The target was a LysR family transcriptional regulator from Marinilabiliales, possibly a single domain of the full protein. Its site was a helical surface, formed mainly by one stretch in which charged side chains alternated with hydrophobic ones.

Target sequence: MTEVELHIHVNKDGKLLVTPERIHLLRLIEETGSLLTASKQVGVSYNKAWKMIDAMNSISSSPVVSKQRGGSGGGGAVVTDFGRLILDEYAVMEKVVSQFTQKFNAEINM

The binder was a nanobody of 113 residues, numbered here sequentially along the chain and not by an antibody scheme.

Starting sequence: QVQLQESGGGLVQAGGSLRLSCAASGNTFSINAMGWYRQAPGKEREFVAAISLRGIIAYADSVKGRFTISRDNAKNTVYLQMNSLKPEDTAVYYCASDGDKYWGQGTQVTVSS

Here is the predicted structure of the unmutated complex.
């Protein structure tokens, strides 16, 4: 069966803020409590995962992820309340997009 | 850690109205979108409506203009107002939250012709 797949990217002030990969990383940080585990499941290096977080934080109006440190328990990352708002809104956008693609899937035969 | 309880289902004549409620409890009220799904006998569960914390809303095409989703954050409750009901709306309606991670037990809606 041929299926249409749409991907949502969100820009703020002309800069790329949210992508499916970045959303996937945020969801996994929230689920696992571990940036290292989340980076492995997304399929990126730990350093790249931090660069993705830094990029989002620099572009967004409030931090999306905050760093947890203590010098000993390992560097942690916590999705902020604002990060959760972004996740909420992206999830609703995904529902809208899915309804649109369902219309096209019935018509497309490739 | 999030628990969802649906209520408000029942039997109603075609053309009638029904209002479903979903009360959330636990340590946190939904930080993610909350929504409604339904499952008719012999069919897959399908999306009905979703609402984000800040009020961004999505509807399935089959219910647009007839159903209205809303939320009351003070009561940790999401609602589904269902107007102009049709027999094909007959299903068990489920509340979902936190990226569809948590689900209620469902409430039966039966629309007779």
């Amino acid at each position: 069966m041929t299926e249409v797949e749409l991907h949502i990217h969100v820009n703020k002030d002309g800069k790329l803020l949210v992508t499916p990969e970045r959303i996937h990383l945020l969801r996994l940080i929230e689920e696992t409590g571990s940036l290292l585990t989340a980076s492995k499941q997304v399929g990126v290096s730990y350093n790249k995962a931090w660069k993705m977080i830094d990029a989002m934080n620099s572009i967004s109006s409030s931090p999306v992820v905050s760093k947890q440190r203590g010098g000993s328990g390992g560097g942690g990352a916590v999705v902020t309340d604002f990060g959760r708002l972004i996740l909420d809104e992206y999830a609703v956008m995904e529902k809208v997009v899915s309804q649109f693609t369902q219309k096209f899937n019935a018509e497309i035969n490739m | 850690q999030v628990q969802l309880q649906e209520s408000g289902g029942g039997l109603v004549q075609a053309g009638g109205s029904l209002r479903l409620s979903c009360a959330a409890s636990g340590n946190t009220f939904s930080i993610n979108a909350m929504g409604w799904y339904r499952q008719a006998p012999g069919k897959e569960r399908e999306f009905v409506a979703a609402i984000s914390l800040r009020g961004i809303i999505a509807y399935a095409d089959s219910v647009k203009g007839r159903f209205t989703i809303s939320r009351d954050n003070a009561k940790n409750t999401v609602y589904l107002q269902m107007n102009s009901l049709k027999p094909e709306d007959t299903a068990v309606y489920y509340c979902a939250s936190d990226g569809d991670k948590y689900w209620g037990q469902g409430t039966q809606v039966t629309v007779s012709s």

All structures and effects described here came from computation, and none was measured by experiment.

At the start, the binder's CDR1 met target Arg84 and Asp88, while its CDR2 lay over Leu85, Asp88, Glu89 and Val92. Binder Tyr37, Phe47 and Asp100 converged on target Lys95, and binder Asp61 reached Gln99 and Lys103. Every mutant was made in the binder, on the running best, and was compared with that design.

The first mutant was Ile56Tyr, in CDR2, where the isoleucine rested against target Glu89 and Val92. The modelled interface deteriorated sharply, and no reliable binding geometry emerged. A rigid aromatic ring may have fitted poorly in the space that the isoleucine had filled.

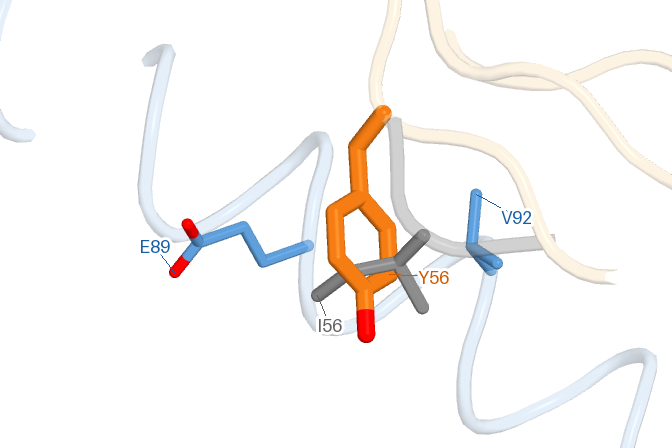
Ile56Tyr is shown beside target Glu89 and Val92, with the old side chain gray, the new one orange and target residues blue. These views use one predicted model apiece and draw its polar contacts as dashes; the text counts only contacts that most of the models share.

Ile56Asn placed a small amide at the same position, facing the same two target residues. This was expected to hurt badly, and the binder's placement was again uncertain. Asparagine probably offered too little hydrocarbon to cover Val92.

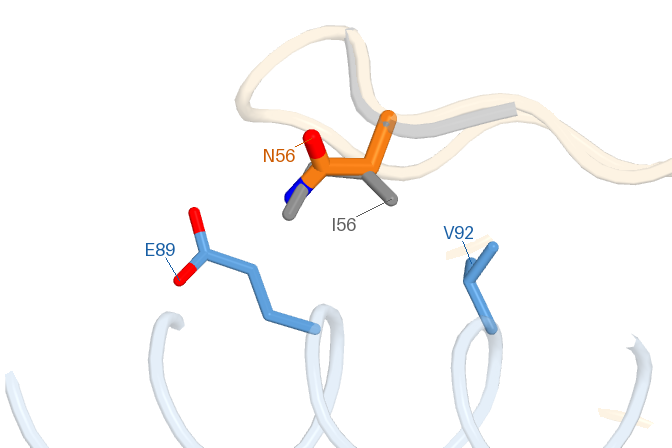
Ile56Asn is laid onto the earlier design's pose, with target Glu89 and Val92.

Ala33Met changed a CDR1 residue whose backbone formed a hydrogen bond to target Asp88. The modelled interface deteriorated. With no dependable pose the cause remained open, although a long nonpolar chain may have been ill suited to a spot flanked by target Asp88 and Lys95.

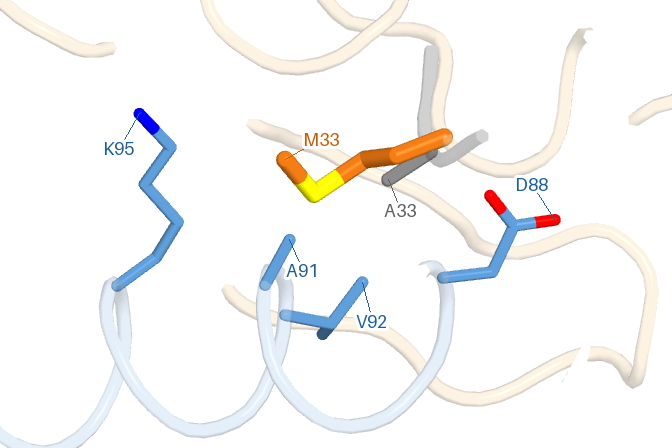
Ala33Met is laid onto the earlier pose, among target Asp88, Ala91, Val92 and Lys95.

In Tyr59Asn, the CDR2 residue replaced had only grazed target Gln99. The predicted interface was essentially unchanged. Asparagine made the same faint contact, suggesting that the ring had contributed little.

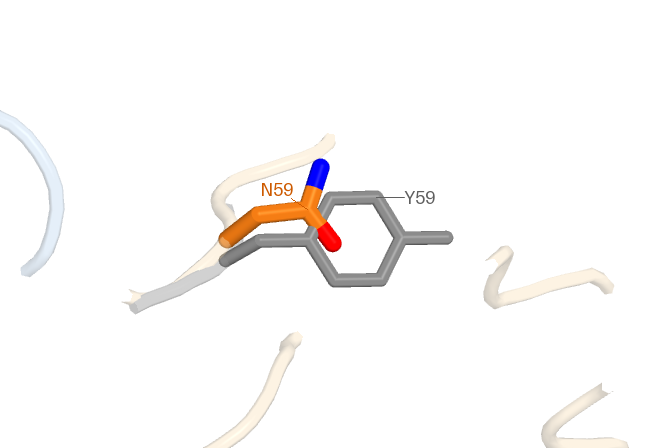
Tyr59Asn is shown with no target residue near enough to be drawn.

Ala58Ile enlarged a CDR2 side chain that lightly touched target Val92, Lys95 and Val96. It was expected to hurt a great deal, and the complex could not be modelled with confidence. The alanine probably occupied a gap too narrow for a branched side chain.

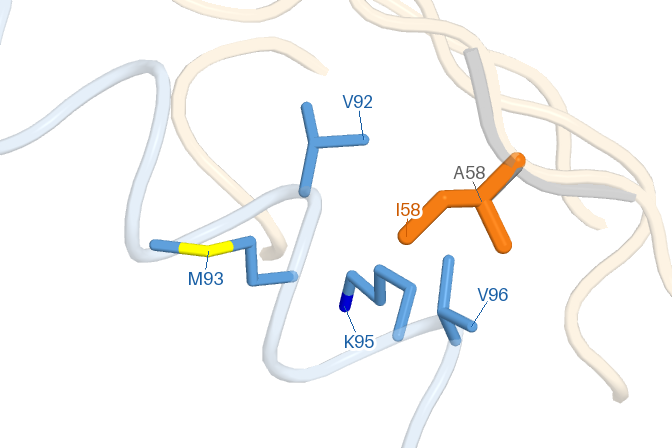
Ala58Ile is laid onto the earlier pose, facing target Val92, Met93, Lys95 and Val96.

Asn32Val/Ser52Asn altered two loops. Asn32 in CDR1 had brushed target Glu30, Arg84 and Asp88, while Ser52 in CDR2 sat against Asp88 and Glu89. The modelled interface deteriorated severely and had no well-defined arrangement. Crowding at the serine's position was a plausible cause, but the two mutations could not be separated.

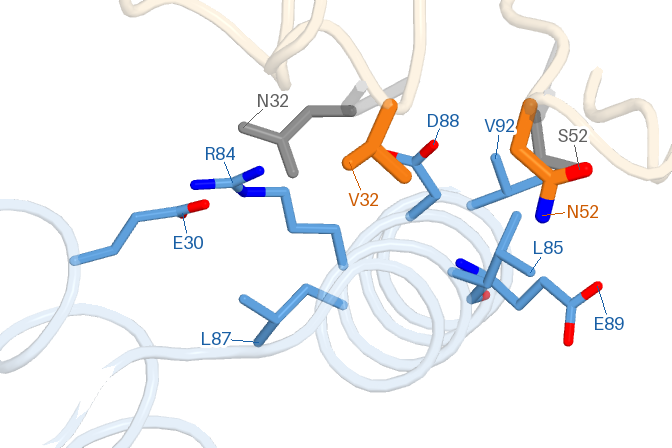
Asn32Val/Ser52Asn is laid onto the earlier pose, with target residues including Arg84, Asp88 and Glu89.

Ala58Met put a flexible, unbranched chain in place of the alanine near target Val92, Lys95 and Val96. A large deterioration was predicted, again without a trustworthy pose. Since isoleucine and methionine fared alike, the limit was probably volume more than branching.

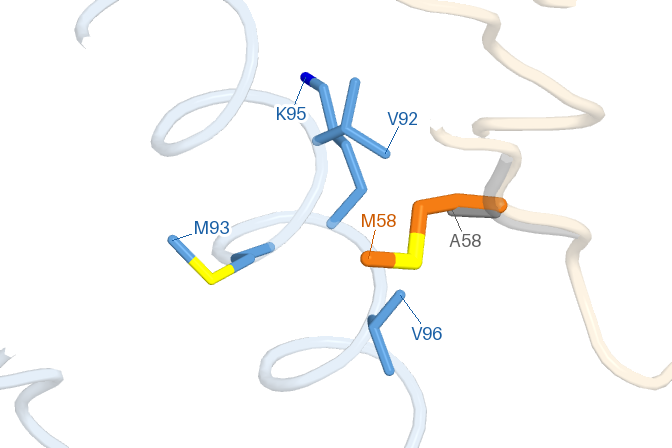
Ala58Met is laid onto the earlier pose, next to target Val92, Met93, Lys95 and Val96.

Gly99Asn added a side chain in CDR3, where the glycine had no consistent contact with the target. The modelled interface improved, and this mutant became the running best. The asparagine lightly touched target Arg27, Ala91 and Glu94, although binder Asp61 lost its salt bridge to Lys103. A neutral amide may have suited this patch of mixed charge, or steadied the loop, but such faint contacts did not fully explain the gain.

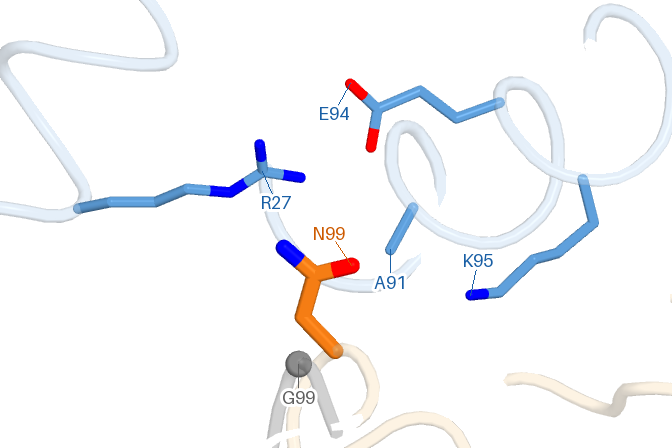
Gly99Asn is shown with target Arg27, Ala91, Glu94 and Lys95.

Asn32Gly/Ala33Glu changed neighbours in CDR1. The asparagine had skimmed target Arg84 and Asp88, and the alanine made its backbone hydrogen bond to Asp88. The pair was expected to help and was carried forward. Glu33 kept that bond, leaned on target Val92 and formed a salt bridge with Lys95, while Gly32 only grazed Asp88. Unlike methionine, glutamate could pair with the lysine, although the glycine may also have contributed by letting the loop adjust.

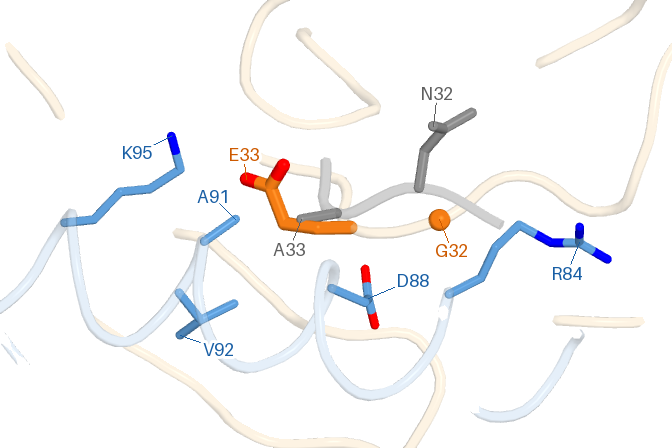
Asn32Gly/Ala33Glu is shown with target Arg84, Asp88, Ala91, Val92 and Lys95.

Leu53Arg replaced a CDR2 leucine that lay on target Leu85 and hydrogen bonded to Asp88 through its backbone. The modelled interface improved, making this the running best. Arginine kept both interactions and also pressed against Asp88. Elsewhere, binder Ser30 met target Arg84, and Glu33 settled against Ala91 while losing its hydrogen bond to Asp88 and its bridge to Lys95. Arginine probably suited the position because its stem could cover Leu85 while its charge lay near acidic residues.

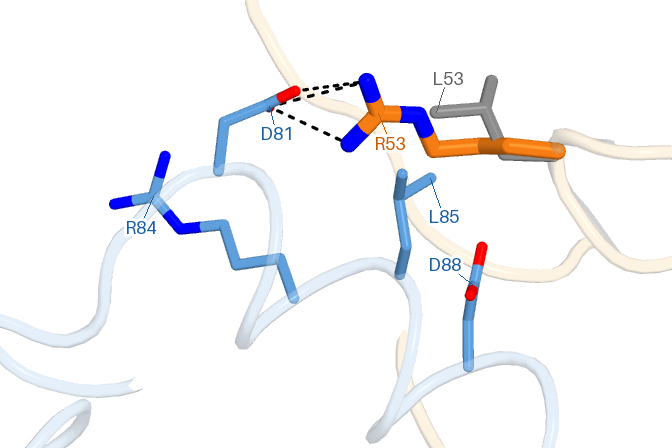
Leu53Arg is shown with target Asp81, Arg84, Leu85 and Asp88.

Glu33Ser/Ile51Gly/Asn99Lys involved all three CDRs. Glu33 had rested on target Asp88, Ala91 and Val92, Ile51 had just reached Val92, and Asn99 had lightly met Arg27, Ala91 and Glu94. Together the mutations were expected to hurt greatly. Ser33 kept only faint contacts, and Lys99 lay against Ala91 and Arg27, bringing two positive charges together. Lost packing, repulsion and a loop loosened by Gly51 could each have played a part.

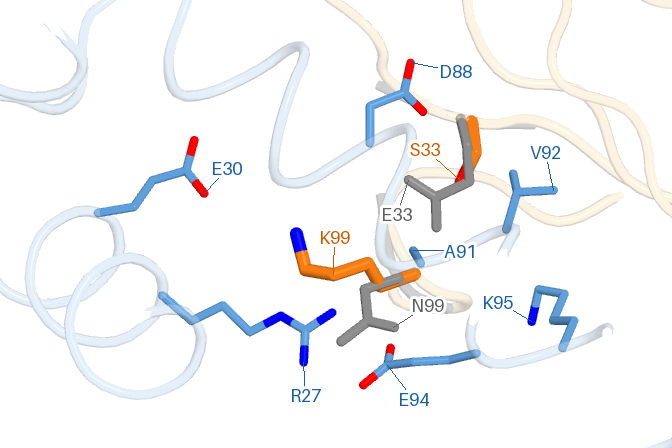
Glu33Ser and Asn99Lys are shown with target residues including Arg27, Asp88, Ala91 and Val92.

Ser52Val/Arg53Lys/Arg54Tyr rebuilt part of CDR2. Ser52 had touched target Asp88 and Glu89, both arginines had covered Leu85, Arg53 had bonded to Asp88 through its backbone, and Arg54 had a salt bridge with Glu89. The modelled interface deteriorated. Val52 added contact with target Val92, and binder Glu33 regained its bridge to Lys95, but Lys53 and Tyr54 hardly reached Leu85. Losing the arginines' packing and polar interactions probably outweighed the gains, although no mutation was isolated.

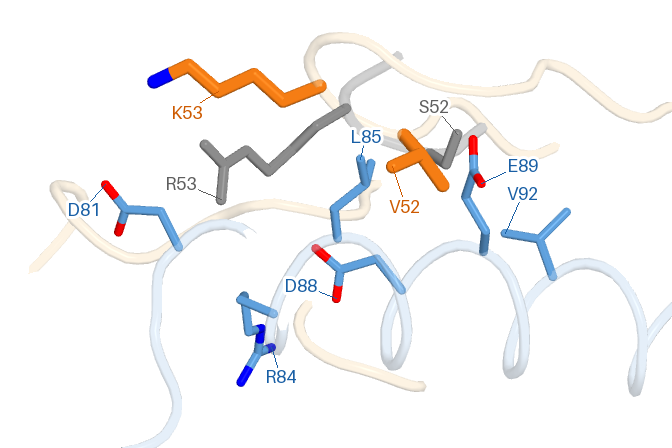
Ser52Val and Arg53Lys are shown with target residues including Leu85, Asp88, Glu89 and Val92.

Ala50Gly removed a methyl group at the start of CDR2 that sat against target Lys95. This was expected to hurt. Glycine only brushed Val92, binder Ser30 lost contact with target Arg84, and binder Arg53 came close to that same positive residue. The methyl may have helped to seat the binder, and glycine may also have made its backbone more mobile.

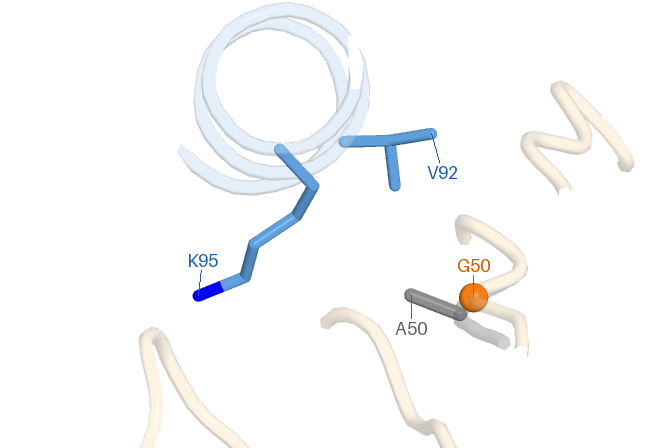
Ala50Gly is shown with target Val92 and Lys95.

Ile57Leu exchanged isomers at a CDR2 position in marginal contact with target Val92. The modelled interface held steady, so the running best was retained. Leucine grazed both Val92 and Val96, apparently too lightly to matter.

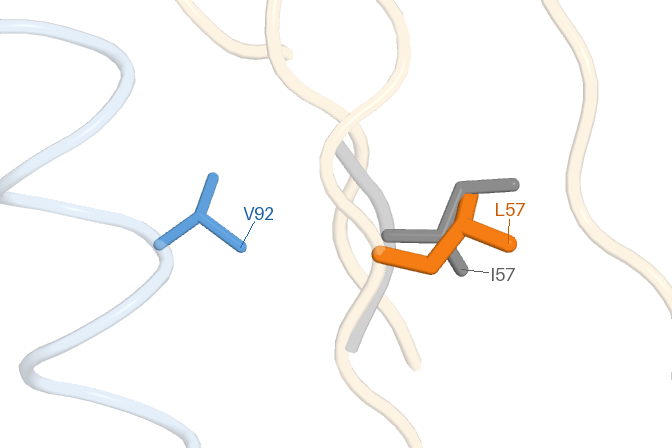
Ile57Leu is shown near target Val92.

Phe29Gln/Ser30Arg/Ile56Leu combined two CDR1 mutations with one in CDR2. Phe29 had no lasting target contact, Ser30 lay against target Arg84, and Ile56 at this stage rested on Glu89. The combination was expected to help and became the running best. Leu56 covered both Glu89 and Val92, Gln29 stayed clear of the target, and Arg30 lay against Arg84 despite their like charges. A backbone hydrogen bond to target Asp88 was lost at binder Arg53 and regained at Glu33, whose negative charge now sat near that aspartate. Better coverage of Val92 was a plausible benefit, but no single mutation could be credited.

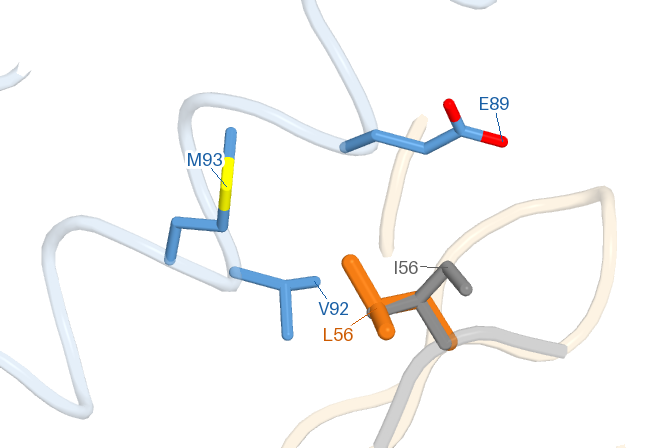
Ile56Leu is shown with target Glu89, Val92 and Met93.

Leu56Arg introduced a charge where the leucine covered target Glu89 and Val92. The modelled interface deteriorated. Arginine kept both contacts, reached Met93 and formed a salt bridge with Glu89, while nearby polar interactions rearranged and binder Tyr37 lost its hydrogen bond to target Lys95. The added contacts did not explain the result. Taken with tyrosine and asparagine, it suggested that this position preferred a medium-sized aliphatic side chain.

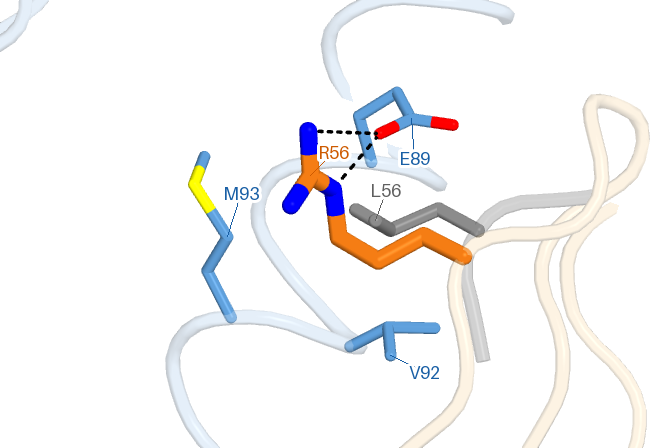
Leu56Arg is shown with target Glu89, Val92 and Met93.

Asp98Asn neutralised a CDR3 residue that had no regular contact with the target. It was expected neither to help nor to hurt. Asn98 also stayed off the surface, and a new salt bridge between binder Arg30 and target Glu30 brought no evident benefit.

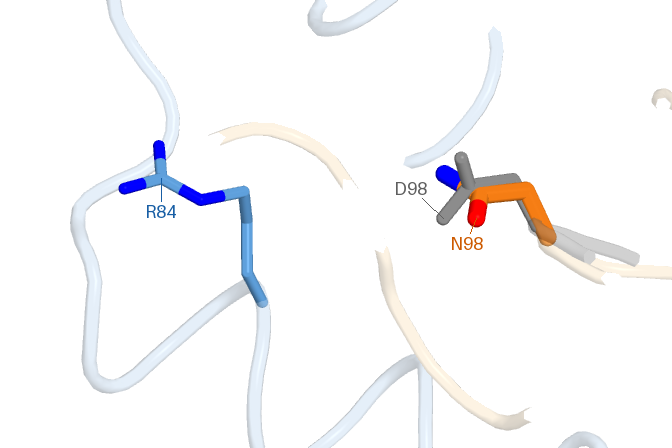
Asp98Asn is shown with target Arg84.

Ile51Val shortened a CDR2 side chain at the fringe of target Val92. The modelled interface stayed much the same. Valine kept the slight contact and probably served the loop's structure about as well.

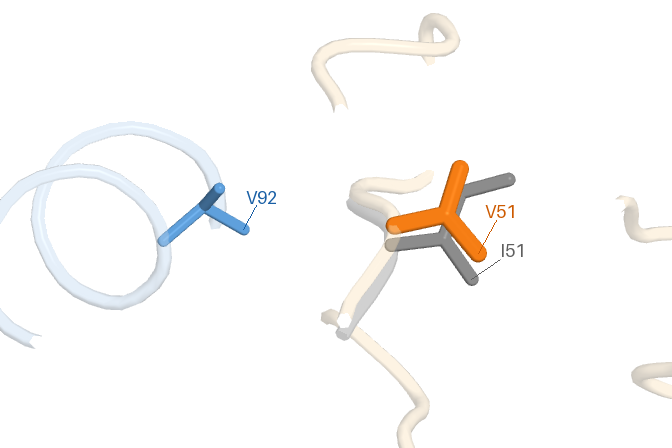
Ile51Val is shown near target Val92.

Ile31Leu/Ile57Thr/Asp98Asn changed two residues that by then had no stable target contact, along with Ile57, which skimmed target Val92. No appreciable change was predicted. Thr57 still grazed Val92, the other two stayed clear, and the bridge from binder Arg30 to target Glu30 reappeared. All three positions seemed peripheral to the interface.

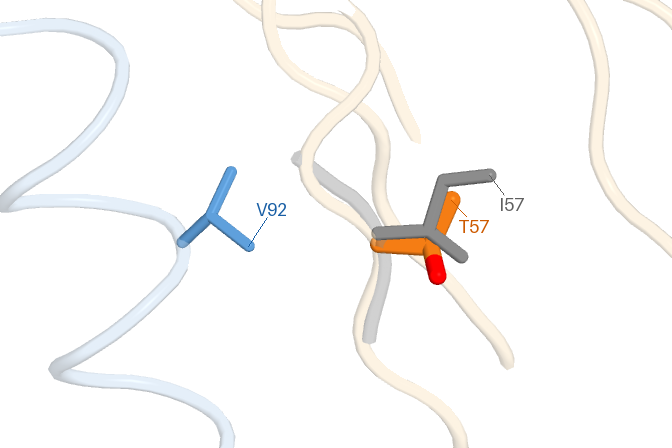
Ile57Thr is shown near target Val92.

The best design overall was therefore Phe29Gln/Ser30Arg/Asn32Gly/Ala33Glu/Leu53Arg/Ile56Leu/Gly99Asn. Its modelled interface was greatly improved over the start and was predicted with confidence. In that model, binder Arg53 formed a salt bridge with target Asp81, and binder Asp61 again paired with Lys103.

Final sequence: QVQLQESGGGLVQAGGSLRLSCAASGNTQRIGEMGWYRQAPGKEREFVAAISRRGLIAYADSVKGRFTISRDNAKNTVYLQMNSLKPEDTAVYYCASDNDKYWGQGTQVTVSS

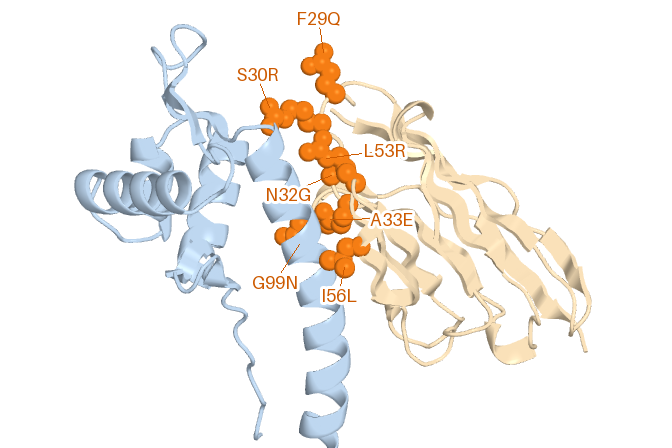
The whole final complex is shown with the target pale blue, the binder pale orange and side chains that differ from the start as orange spheres.

On this target, the predictions favored a binder that covered Leu85 and Val92 while pairing with the charges around them. CDR2 carried much of the interface, with arginines at binder positions 53 and 54 lying over target Leu85 and reaching Asp81 and Glu89, and leucine or isoleucine at 56 facing Glu89 and Val92. Small residues suited binder positions 50, 52 and 58, namely alanine, serine and alanine. Glutamate at 33, introduced with glycine at 32, lay against target Asp88, Ala91 and Val92, and a neutral amide was favored at 99. Binder Tyr37, Phe47 and Asp100 held target Lys95, and Asp61 held Lys103, although none of these was varied. Binder positions 31, 57, 59 and 98 tolerated the substitutions tried, as did 51 with valine.

The predictions disfavored bulk at 58, glycine at 50, methionine at 33, and tyrosine, asparagine or arginine at 56. Replacing the two CDR2 arginines or placing lysine at 99 near target Arg27 also looked unfavorable, although both were tested only alongside other mutations.